# Side-chain preferences of a minibinder against an Amphi-Trp domain-containing protein

## The starting design and its pose

The starting design is a helical minibinder of 85 residues, modelled with its third and fourth helices against an Amphi-Trp domain-containing protein from Burkholderiales. All structures and binding effects described here are computed predictions, not experimental findings.

Target sequence, possibly one domain of the protein: MSGEEDFFAPPAFKPEQALLTLKRHLRDLRALQNRGDSFLLQGQVVLEFSLADGCLQARLAKRPAQRPEWDLKLCKNSADVRSLQDEIKRRLARWTDESQ

Starting design: MSLEEEVEKELKERAPDPEIGNEELIKKLKKVAKGVKDKEFLKALKEYYDNWRQTMYIRGNTKSEEFLKELKEFKEVIKIIKANQ

Modelled complex:
């Protein structure tokens, strides 16, 4: 009888599917090249994703560099992923500085 | 391939997109719902329904009239299929 409650409960966070959804969005951003679970800005890796034990993990470059300093982000739910997505867009805007 | 089998395949293969509604999928689901007894179909429906809701929570507008209507319609189809079990 548990199957009926499963359909009406909030969906479990599925980090693999969340990563796929995030990557589809990121591939639409012209500044980025996708290579597997990494994204590059003008040849330099600025984003790296991994999956671990029910979480989506990301590291974001503080700034583009050959060996950047990394900020680590852990996503345990959909809200964390939406916030991560927003932060990635903010960093890309700073890094491309197309308004100057 | 029967409509039920075509819909089951679509449920397994379709990636939800916040910009593309589920109107045609829901229409097909309504056509087959009263006849569905296959537990694999119900499993595929649950997986798609969960994946669609997660996608909307990450990228979509969960307050839109379109989302709320589709949520209601999915729930109606689910109730019908569960009644067949």
């Amino acid at each position: 009888m548990s199957g009926e409650e499963d359909f009406f409960a909030p969906p479990a966070f599925k980090p693999e599917q969340a990563l796929l959804t995030l990557k589809r969005h990121l591939r639409d951003l012209r500044a980025l090249q996708n290579r597997g679970d990494s994204f590059l800005l003008q040849g330099q890796v600025v984003l790296e994703f991994s999956l671990a034990d029910g979480c989506l993990q990301a590291r974001l470059a503080k700034r583009p560099a050959q060996r950047p300093e990394w900020d680590l982000k852990l996503c345990k739910n959909s809200a964390d992923v939406r916030s991560l997505q927003d932060e990635i867009k903010r960093r890309l805007a700073r890094w491309t500085d197309e308004s100057q | 391939m029967s409509l039920e089998e075509e819909v089951e395949k679509e449920l397994k293969e379709r990636a939800p997109d916040p910009e593309i509604g589920n109107e045609e999928l829901i229409k097909k689901l309504k056509k087959v719902a009263k006849g569905v007894k296959d537990k694999e179909f119900l499993k595929a429906l649950k997986e798609y329904y969960d994946n669609w809701r997660q996608t909307m929570y990450i990228r979509g507008n969960t307050k839109s009239e379109e989302f709320l209507k589709e949520l209601k319609e999915f729930k109606e189809v689910i109730k019908i299929i569960k009644a067949n079990q």

Binder residues Leu42, Lys46 and Tyr49 of helix 3, with Lys75, Ile78, Lys79 and Lys82 of helix 4, gather around target Phe7 and Phe8. Helix 3 then follows a target loop, where Arg53 and Gln54 hydrogen-bond to the backbone of target Ala9 and Lys14. Its far end rests on the helices bearing target Ala18 and Val81, and several binder backbone groups there bond to target Arg82.

Each trial makes one or two swaps in the baseline, the best design so far, and is compared with it. Residues belong to the binder unless marked as the target's.

## Helix 3 and the loop beyond it

Trial 1 swaps Ile58 to Leu near the end of helix 3, where isoleucine nestles against target Ala18, Ser78 and Val81 and bonds through its backbone to target Arg82. The swap is predicted to render the binder far less sticky, and it is discarded. No reliable pose emerges, so contacts cannot be compared, but the site may need the shape of isoleucine, which branches closer to the backbone.

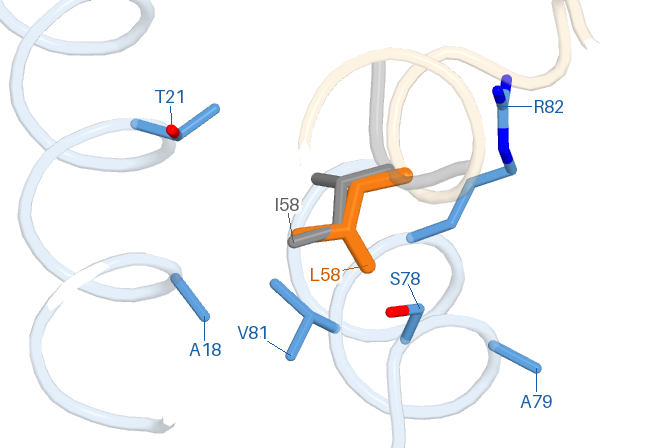
Ile58 to Leu, overlaid on the earlier pose, with the old side chain gray, the new one orange, and target residues including Ala18, Ser78 and Val81 blue. Here and below, any dashes link polar atoms that lie close in one sampled model; the text goes by what most predictions agree on, which may be fewer bonds.

Trial 2 pairs Leu42 to Phe with Arg53 to Met. Leu42 touches target Phe7, while Arg53 bonds to the backbone of target Ala9 and lies against target Pro11. The modelled interface binds about as well as before, and the baseline stands. Phe42 still meets target Phe7, whereas Met53 has no lasting partner. New contacts from Leu45, Lys46 and Tyr49 to the target's two phenylalanines may offset the loss.

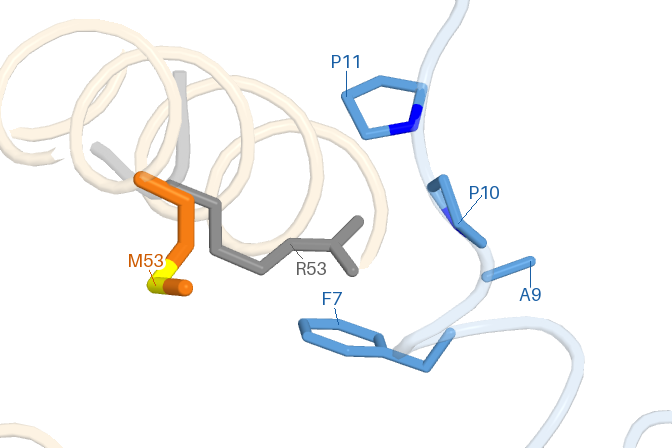
Arg53 to Met beside target Phe7, Ala9, Pro10 and Pro11.

Trial 3 combines Tyr49 to Phe with Tyr57 to Glu. Tyr49 rests on target Phe7, and Tyr57 touches target Pro11 while its backbone bonds to target Arg82. The predicted hold on the target is stronger, and both swaps enter the baseline. Phe49 meets target Phe8, Glu57 meets target Ser78, and new hydrogen bonds join Arg53 to the target backbone and Arg59 to target His25. The backbone bonds to target Arg82 disappear, suggesting that the helix resettles, though neither swap can be credited alone.

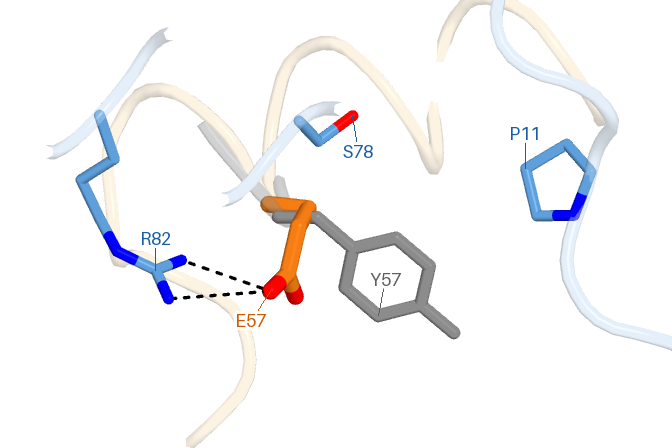
Tyr57 to Glu with target Pro11, Ser78 and Arg82.

Trial 4 swaps Asn61 to Leu in the loop after helix 3, a position with no stable target contact. There is reason to expect stronger binding, and Leu61 is carried forward. It too stays clear of the target, and Gln54 loses its contact with target Phe13, so the contacts do not explain the gain.

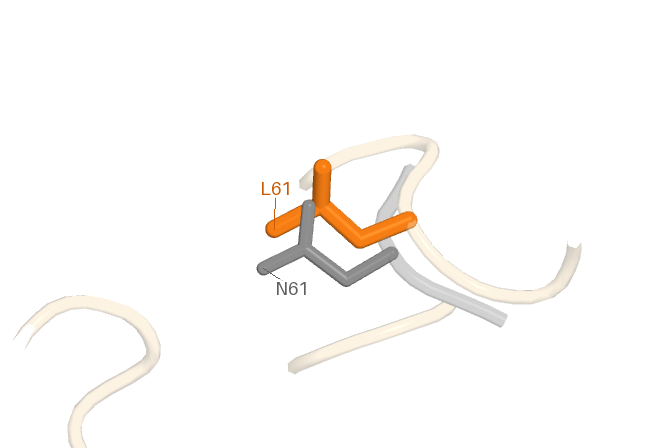
Asn61 to Leu, with no target residue near enough to draw.

Trial 5 swaps Arg53 to Trp and Thr55 to Leu. In this baseline Arg53 bonds to the backbone of target Phe7, Phe8 and Ala9, and Thr55 bonds to target Thr21. The calculation suggests much poorer binding, and neither swap is kept. Trp53 only grazes target Phe8, while Leu55 touches target Thr21 without a hydrogen bond. Hydrophobic bulk probably fails to repay the lost polar bonds at one or both sites.

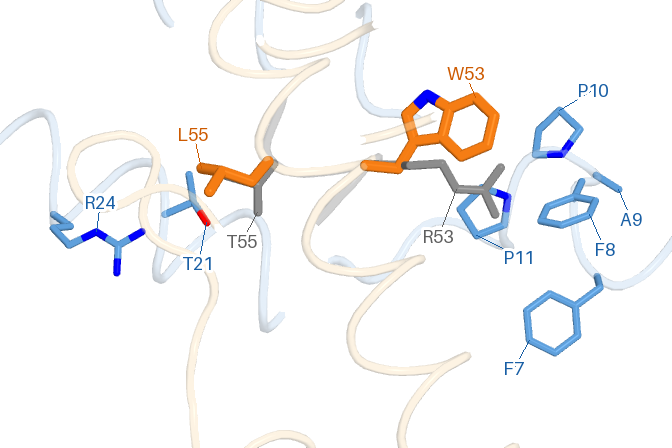
Arg53 to Trp and Thr55 to Leu, with target Phe7 through Pro11, Thr21 and Arg24.

## The face shared by helices 3 and 4

Trial 6 swaps Asn51 to Ser and Lys75 to Arg, at positions touching target Gln17 and Phe8 respectively. The pair leaves the modelled binder about as sticky as before and is not adopted. Ser51 hydrogen-bonds to target Gln17, and Arg75 keeps the contact with target Phe8, so both conservative replacements appear to fill the old roles.

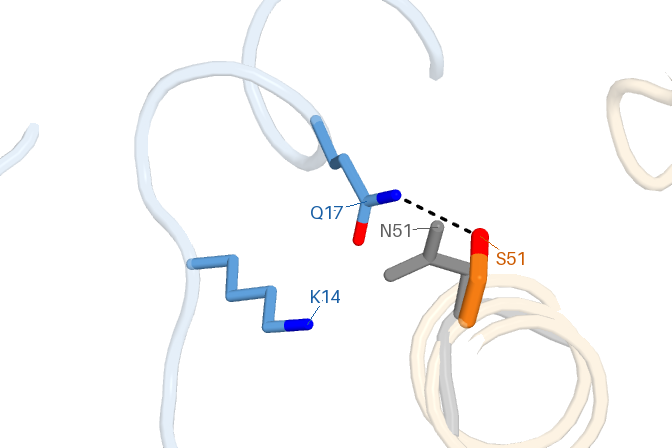
Asn51 to Ser near target Lys14 and Gln17.

Trial 7 joins Asp38 to Ser, in a loop that does not engage the target, with Lys82 to Leu, where lysine lies against target Glu4. This interface is predicted to bind better, and the variant becomes the baseline. Ser38 remains unengaged, while Leu82 reaches target Phe7 as well as Glu4. Added hydrophobic cover for the ring is a plausible cause, although the swaps are not tested separately.

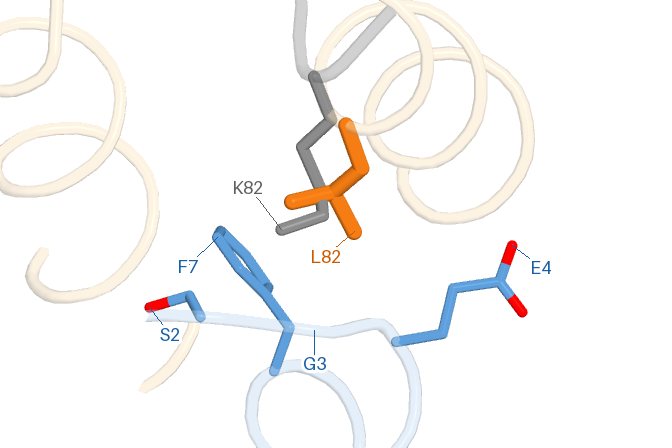
Lys82 to Leu with target Ser2, Gly3, Glu4 and Phe7.

Trial 8 swaps Ile78 to Trp on helix 4, where isoleucine contacts both target Phe7 and Phe8. The computed hold is far weaker, so isoleucine stays. Trp78 retains only target Phe7, Leu42 loses that ring, and Arg53 loses its bond to target Phe7 and its contact with target Pro11. The large indole probably disturbs a close fit that involves both helices.

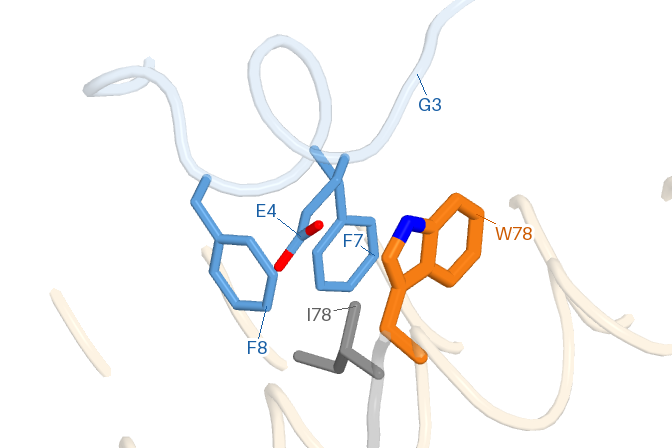
Ile78 to Trp with target Gly3, Glu4, Phe7 and Phe8.

Trial 9 swaps Asp50 to Glu and Leu82 to Phe. Asp50 sits against target Pro11, and Leu82 against target Glu4 and Phe7. Weaker binding is expected, and the pair is set aside. Glu50 adds a salt bridge to target Lys14 and Phe82 reaches target Gly3, but Arg53 no longer bonds to target Phe8, nor Pro16 to target Arg24. One or both larger side chains may gain contacts at the expense of more useful ones.

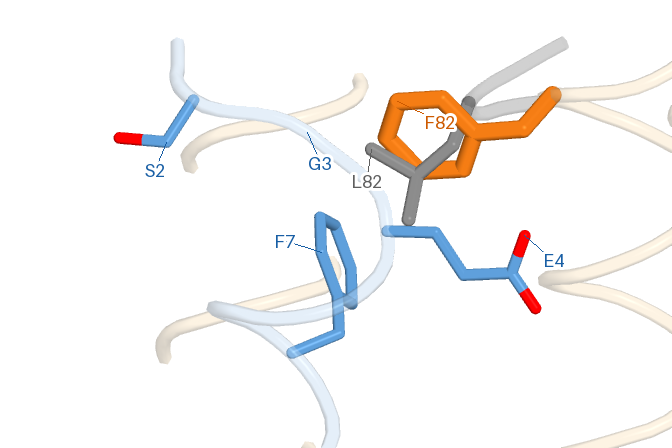
Leu82 to Phe beside target Gly3, Glu4 and Phe7.

Trial 10 swaps Phe49 to Ile, replacing a ring that now touches both target Phe7 and Phe8. Modelling suggests poorer binding, and Phe49 is retained. Isoleucine still reaches both residues, but Leu45 loses its contact with target Phe7 and Arg53 its bond to that residue's backbone. A flat aromatic ring likely seats the two target rings better than a short branched chain does.

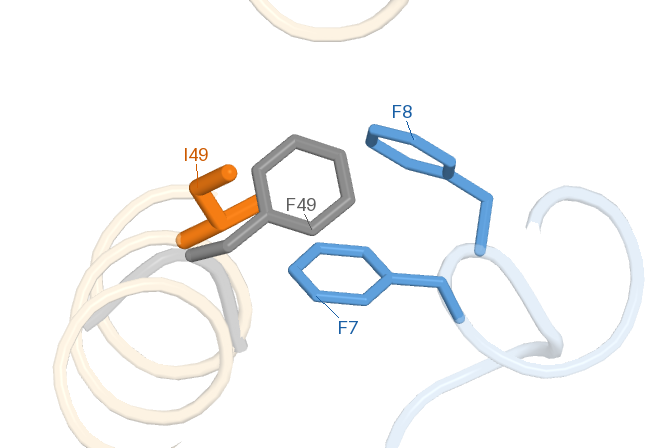
Phe49 to Ile with target Phe7 and Phe8.

## The edge near target Arg24 and the supporting helices

Trial 11 swaps Asp17 to Phe and Arg59 to Leu. Asp17, in a loop, forms a salt bridge with target Arg24, and Arg59 hydrogen-bonds to target His25. The binder is predicted to be about as sticky as the baseline, which stays in place. Phe17 lies against target Leu20 and Arg24, and Leu59 against target Thr21, so nonpolar packing may roughly replace the polar interactions.

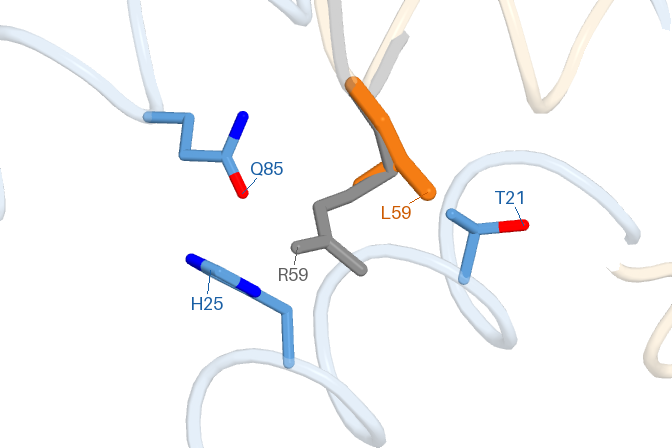
Arg59 to Leu with target Thr21, His25 and Gln85.

Trial 12 swaps Glu23 to Lys on helix 2, where glutamate has no regular target partner. The computed interface binds much the same, and the swap is dropped. Lys23 finds no partner either, which may explain why reversing the charge matters little, even though Leu42 slips off target Phe7.

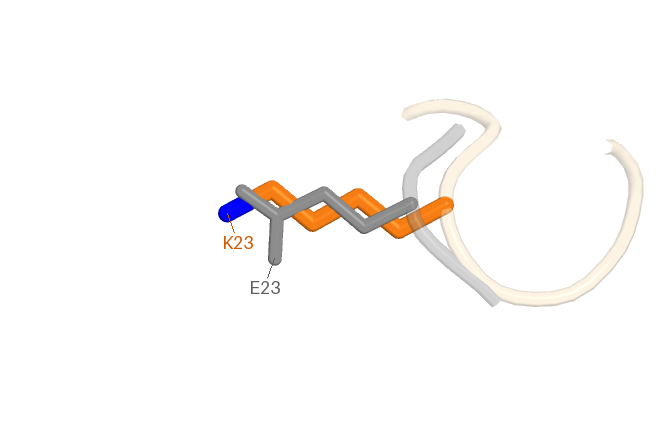
Glu23 to Lys, with no target residue within drawing range.

## The phenylalanine site and the surrounding scaffold

Trial 13 swaps Ile78 to Leu and Lys79 to Phe. Ile78 touches target Phe7 and Phe8, and Lys79 lies along target Glu4 and Phe8. The modelled hold is weaker, and the baseline is unchanged. Leu78 keeps both rings, but Phe79 only brushes target Phe8 and loses target Glu4. A flexible, positive lysine may suit that acidic neighbour better, though the altered shape at position 78 could also contribute.

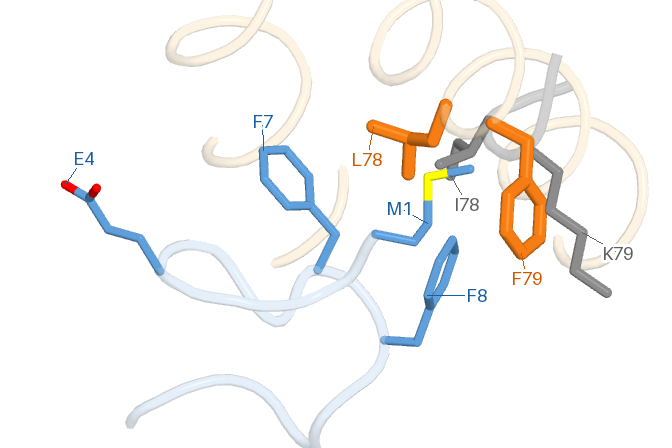
Ile78 to Leu and Lys79 to Phe with target Met1, Glu4, Phe7 and Phe8.

Trial 14 combines Glu5 to Lys on helix 1 with Trp52 to Phe on helix 3, neither in sustained contact with the target. Binding is expected to be about the same, and neither swap is carried forward. The new residues also stay out of the interface, which probably accounts for the tolerance.

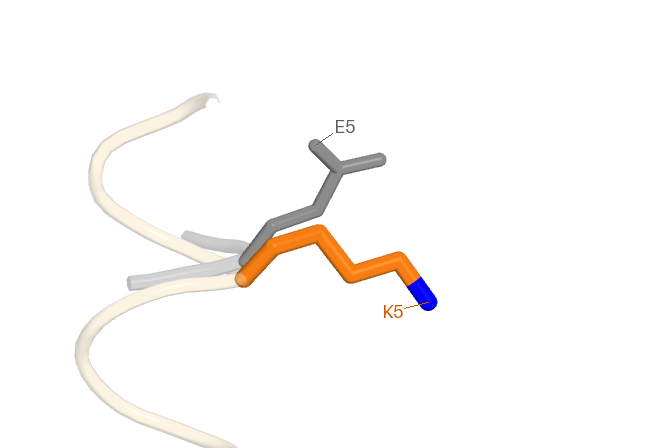
Glu5 to Lys, with no target residue close enough to show.

Trial 15 swaps Glu8 to Ile at another helix 1 position outside the interface. The prediction suggests essentially unchanged binding, so Glu8 remains. Ile8 gains no target contact and Leu42 loses target Phe7, apparently at little cost.

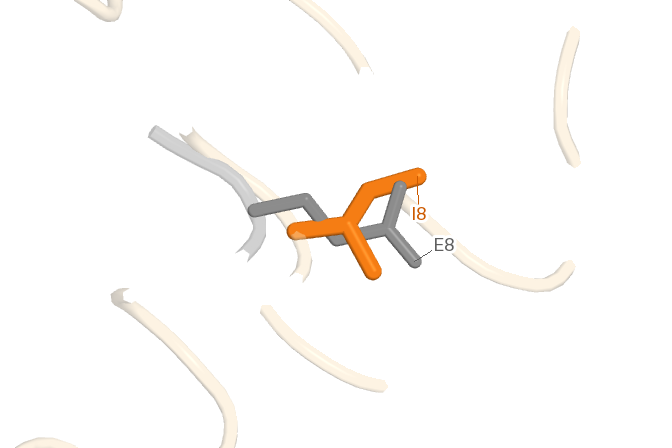
Glu8 to Ile, too far from the target for any of its residues to appear.

## Polar and nonpolar contacts along the target

Trial 16 swaps Arg53 to Glu and Arg59 to Tyr. Arg53 bonds to the target backbone from Phe7 to Ala9, and Arg59 to target His25. The pair is predicted to render the binder far less sticky and is rejected. Glu53 disengages, while Tyr59 rests on target Thr21 and His25 without the hydrogen bond. Glutamate cannot donate hydrogen bonds to backbone carbonyls and, unlike the neutral methionine of trial 2, may repel them, but its effect is not isolated.

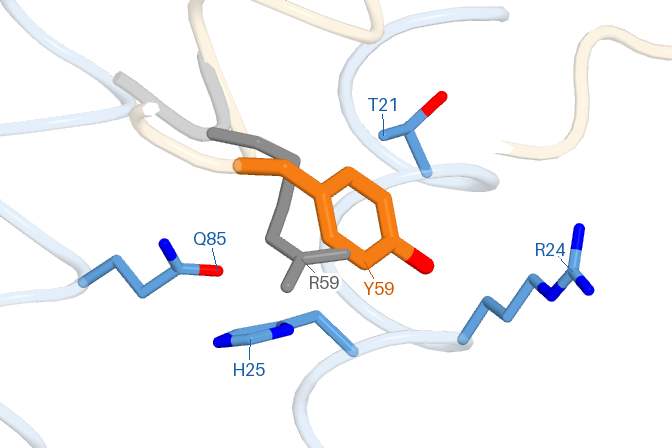
Arg59 to Tyr with target Thr21, Arg24, His25 and Gln85.

Trial 17 swaps Leu45 to Lys on helix 3, where leucine touches target Phe7. The modelled interface binds worse, and leucine is kept. Lys45 still reaches the ring, but Phe49 loses target Phe8 and Pro16 its bond to target Arg24. A charge is probably poorly accommodated in this hydrophobic cluster.

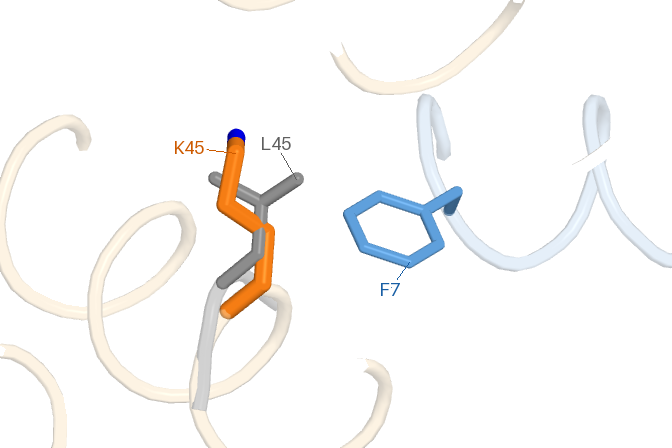
Leu45 to Lys beside target Phe7.

Trial 18 swaps Asp50 to Met, next to target Pro11, and Ile78 to Val, against target Phe7 and Phe8. The predicted hold is much weaker, and both swaps are discarded. Each new residue keeps those partners, while Leu82 shifts from target Phe7 to target Gly3 and Lys46 gains a salt bridge with target Asp6. Valine may underfill its site, or aspartate may help position Arg53, but the contacts do not settle the cause.

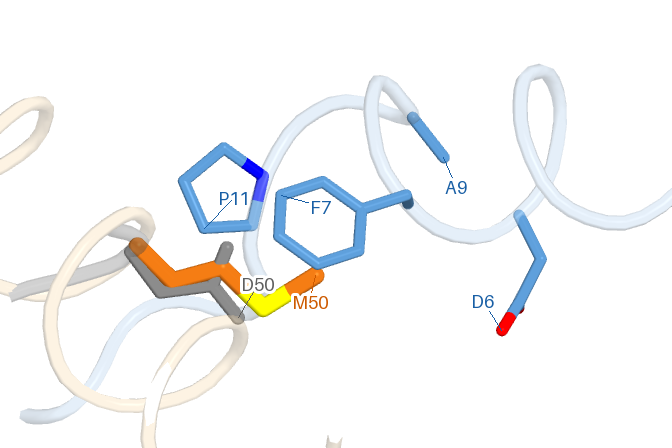
Asp50 to Met with target Asp6, Phe7, Ala9 and Pro11.

Trial 19 swaps Asp17 to Gln at the salt bridge with target Arg24. Binding is expected to be about as strong as before, and Asp17 stays. Gln17 scarcely reaches the arginine, but Glu19 takes up a salt bridge with it, which may compensate.

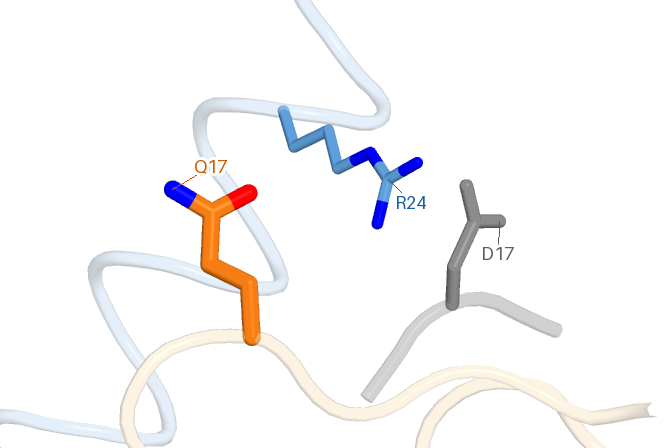
Asp17 to Gln near target Arg24, with the old binder overlaid on the new pose.

## The interface as a whole

The best design is the baseline established in trial 7, which is predicted to bind far better than the start. It carries Asp38 to Ser, Tyr49 to Phe, Tyr57 to Glu, Asn61 to Leu and Lys82 to Leu.

Final design: MSLEEEVEKELKERAPDPEIGNEELIKKLKKVAKGVKSKEFLKALKEYFDNWRQTMEIRGLTKSEEFLKELKEFKEVIKIILANQ

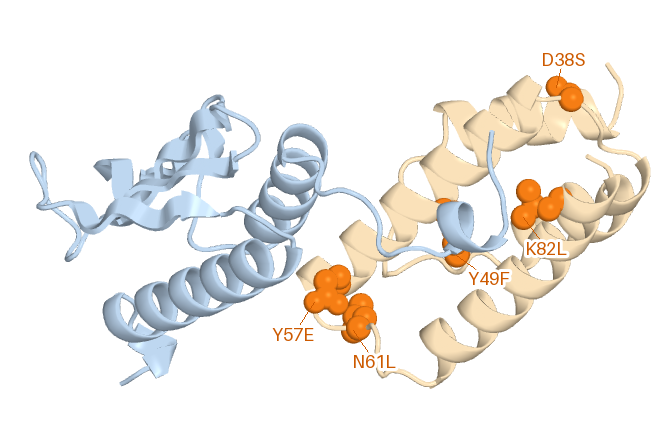
The final complex, with the target pale blue, the binder pale orange and the side chains that differ from the start as orange spheres.

The predictions favor a closely fitted hydrophobic cradle for target Phe7 and Phe8, with an uncharged Leu45, an aromatic Phe49 and a medium-sized, branched Ile78. Paired swaps also support Leu82 and Lys79 at its rim. At the other end of helix 3, position 58 favors isoleucine even over its isomer leucine, and Leu61 helps for reasons the contacts leave open.

Between these sites, the favored design places Asp50 against target Pro11 and offers hydrogen bonds from Arg53 to the target backbone and from Thr55 to target Thr21. That evidence also comes from pairs, and methionine at position 53 is tolerated alongside Phe42 in the starting design. Position 17 and the tested sites on helices 1 and 2 are permissive. The predictions argue against tryptophan at 78, lysine at 45, isoleucine at 49 and leucine at 58, and, less directly, against tryptophan or glutamate at 53.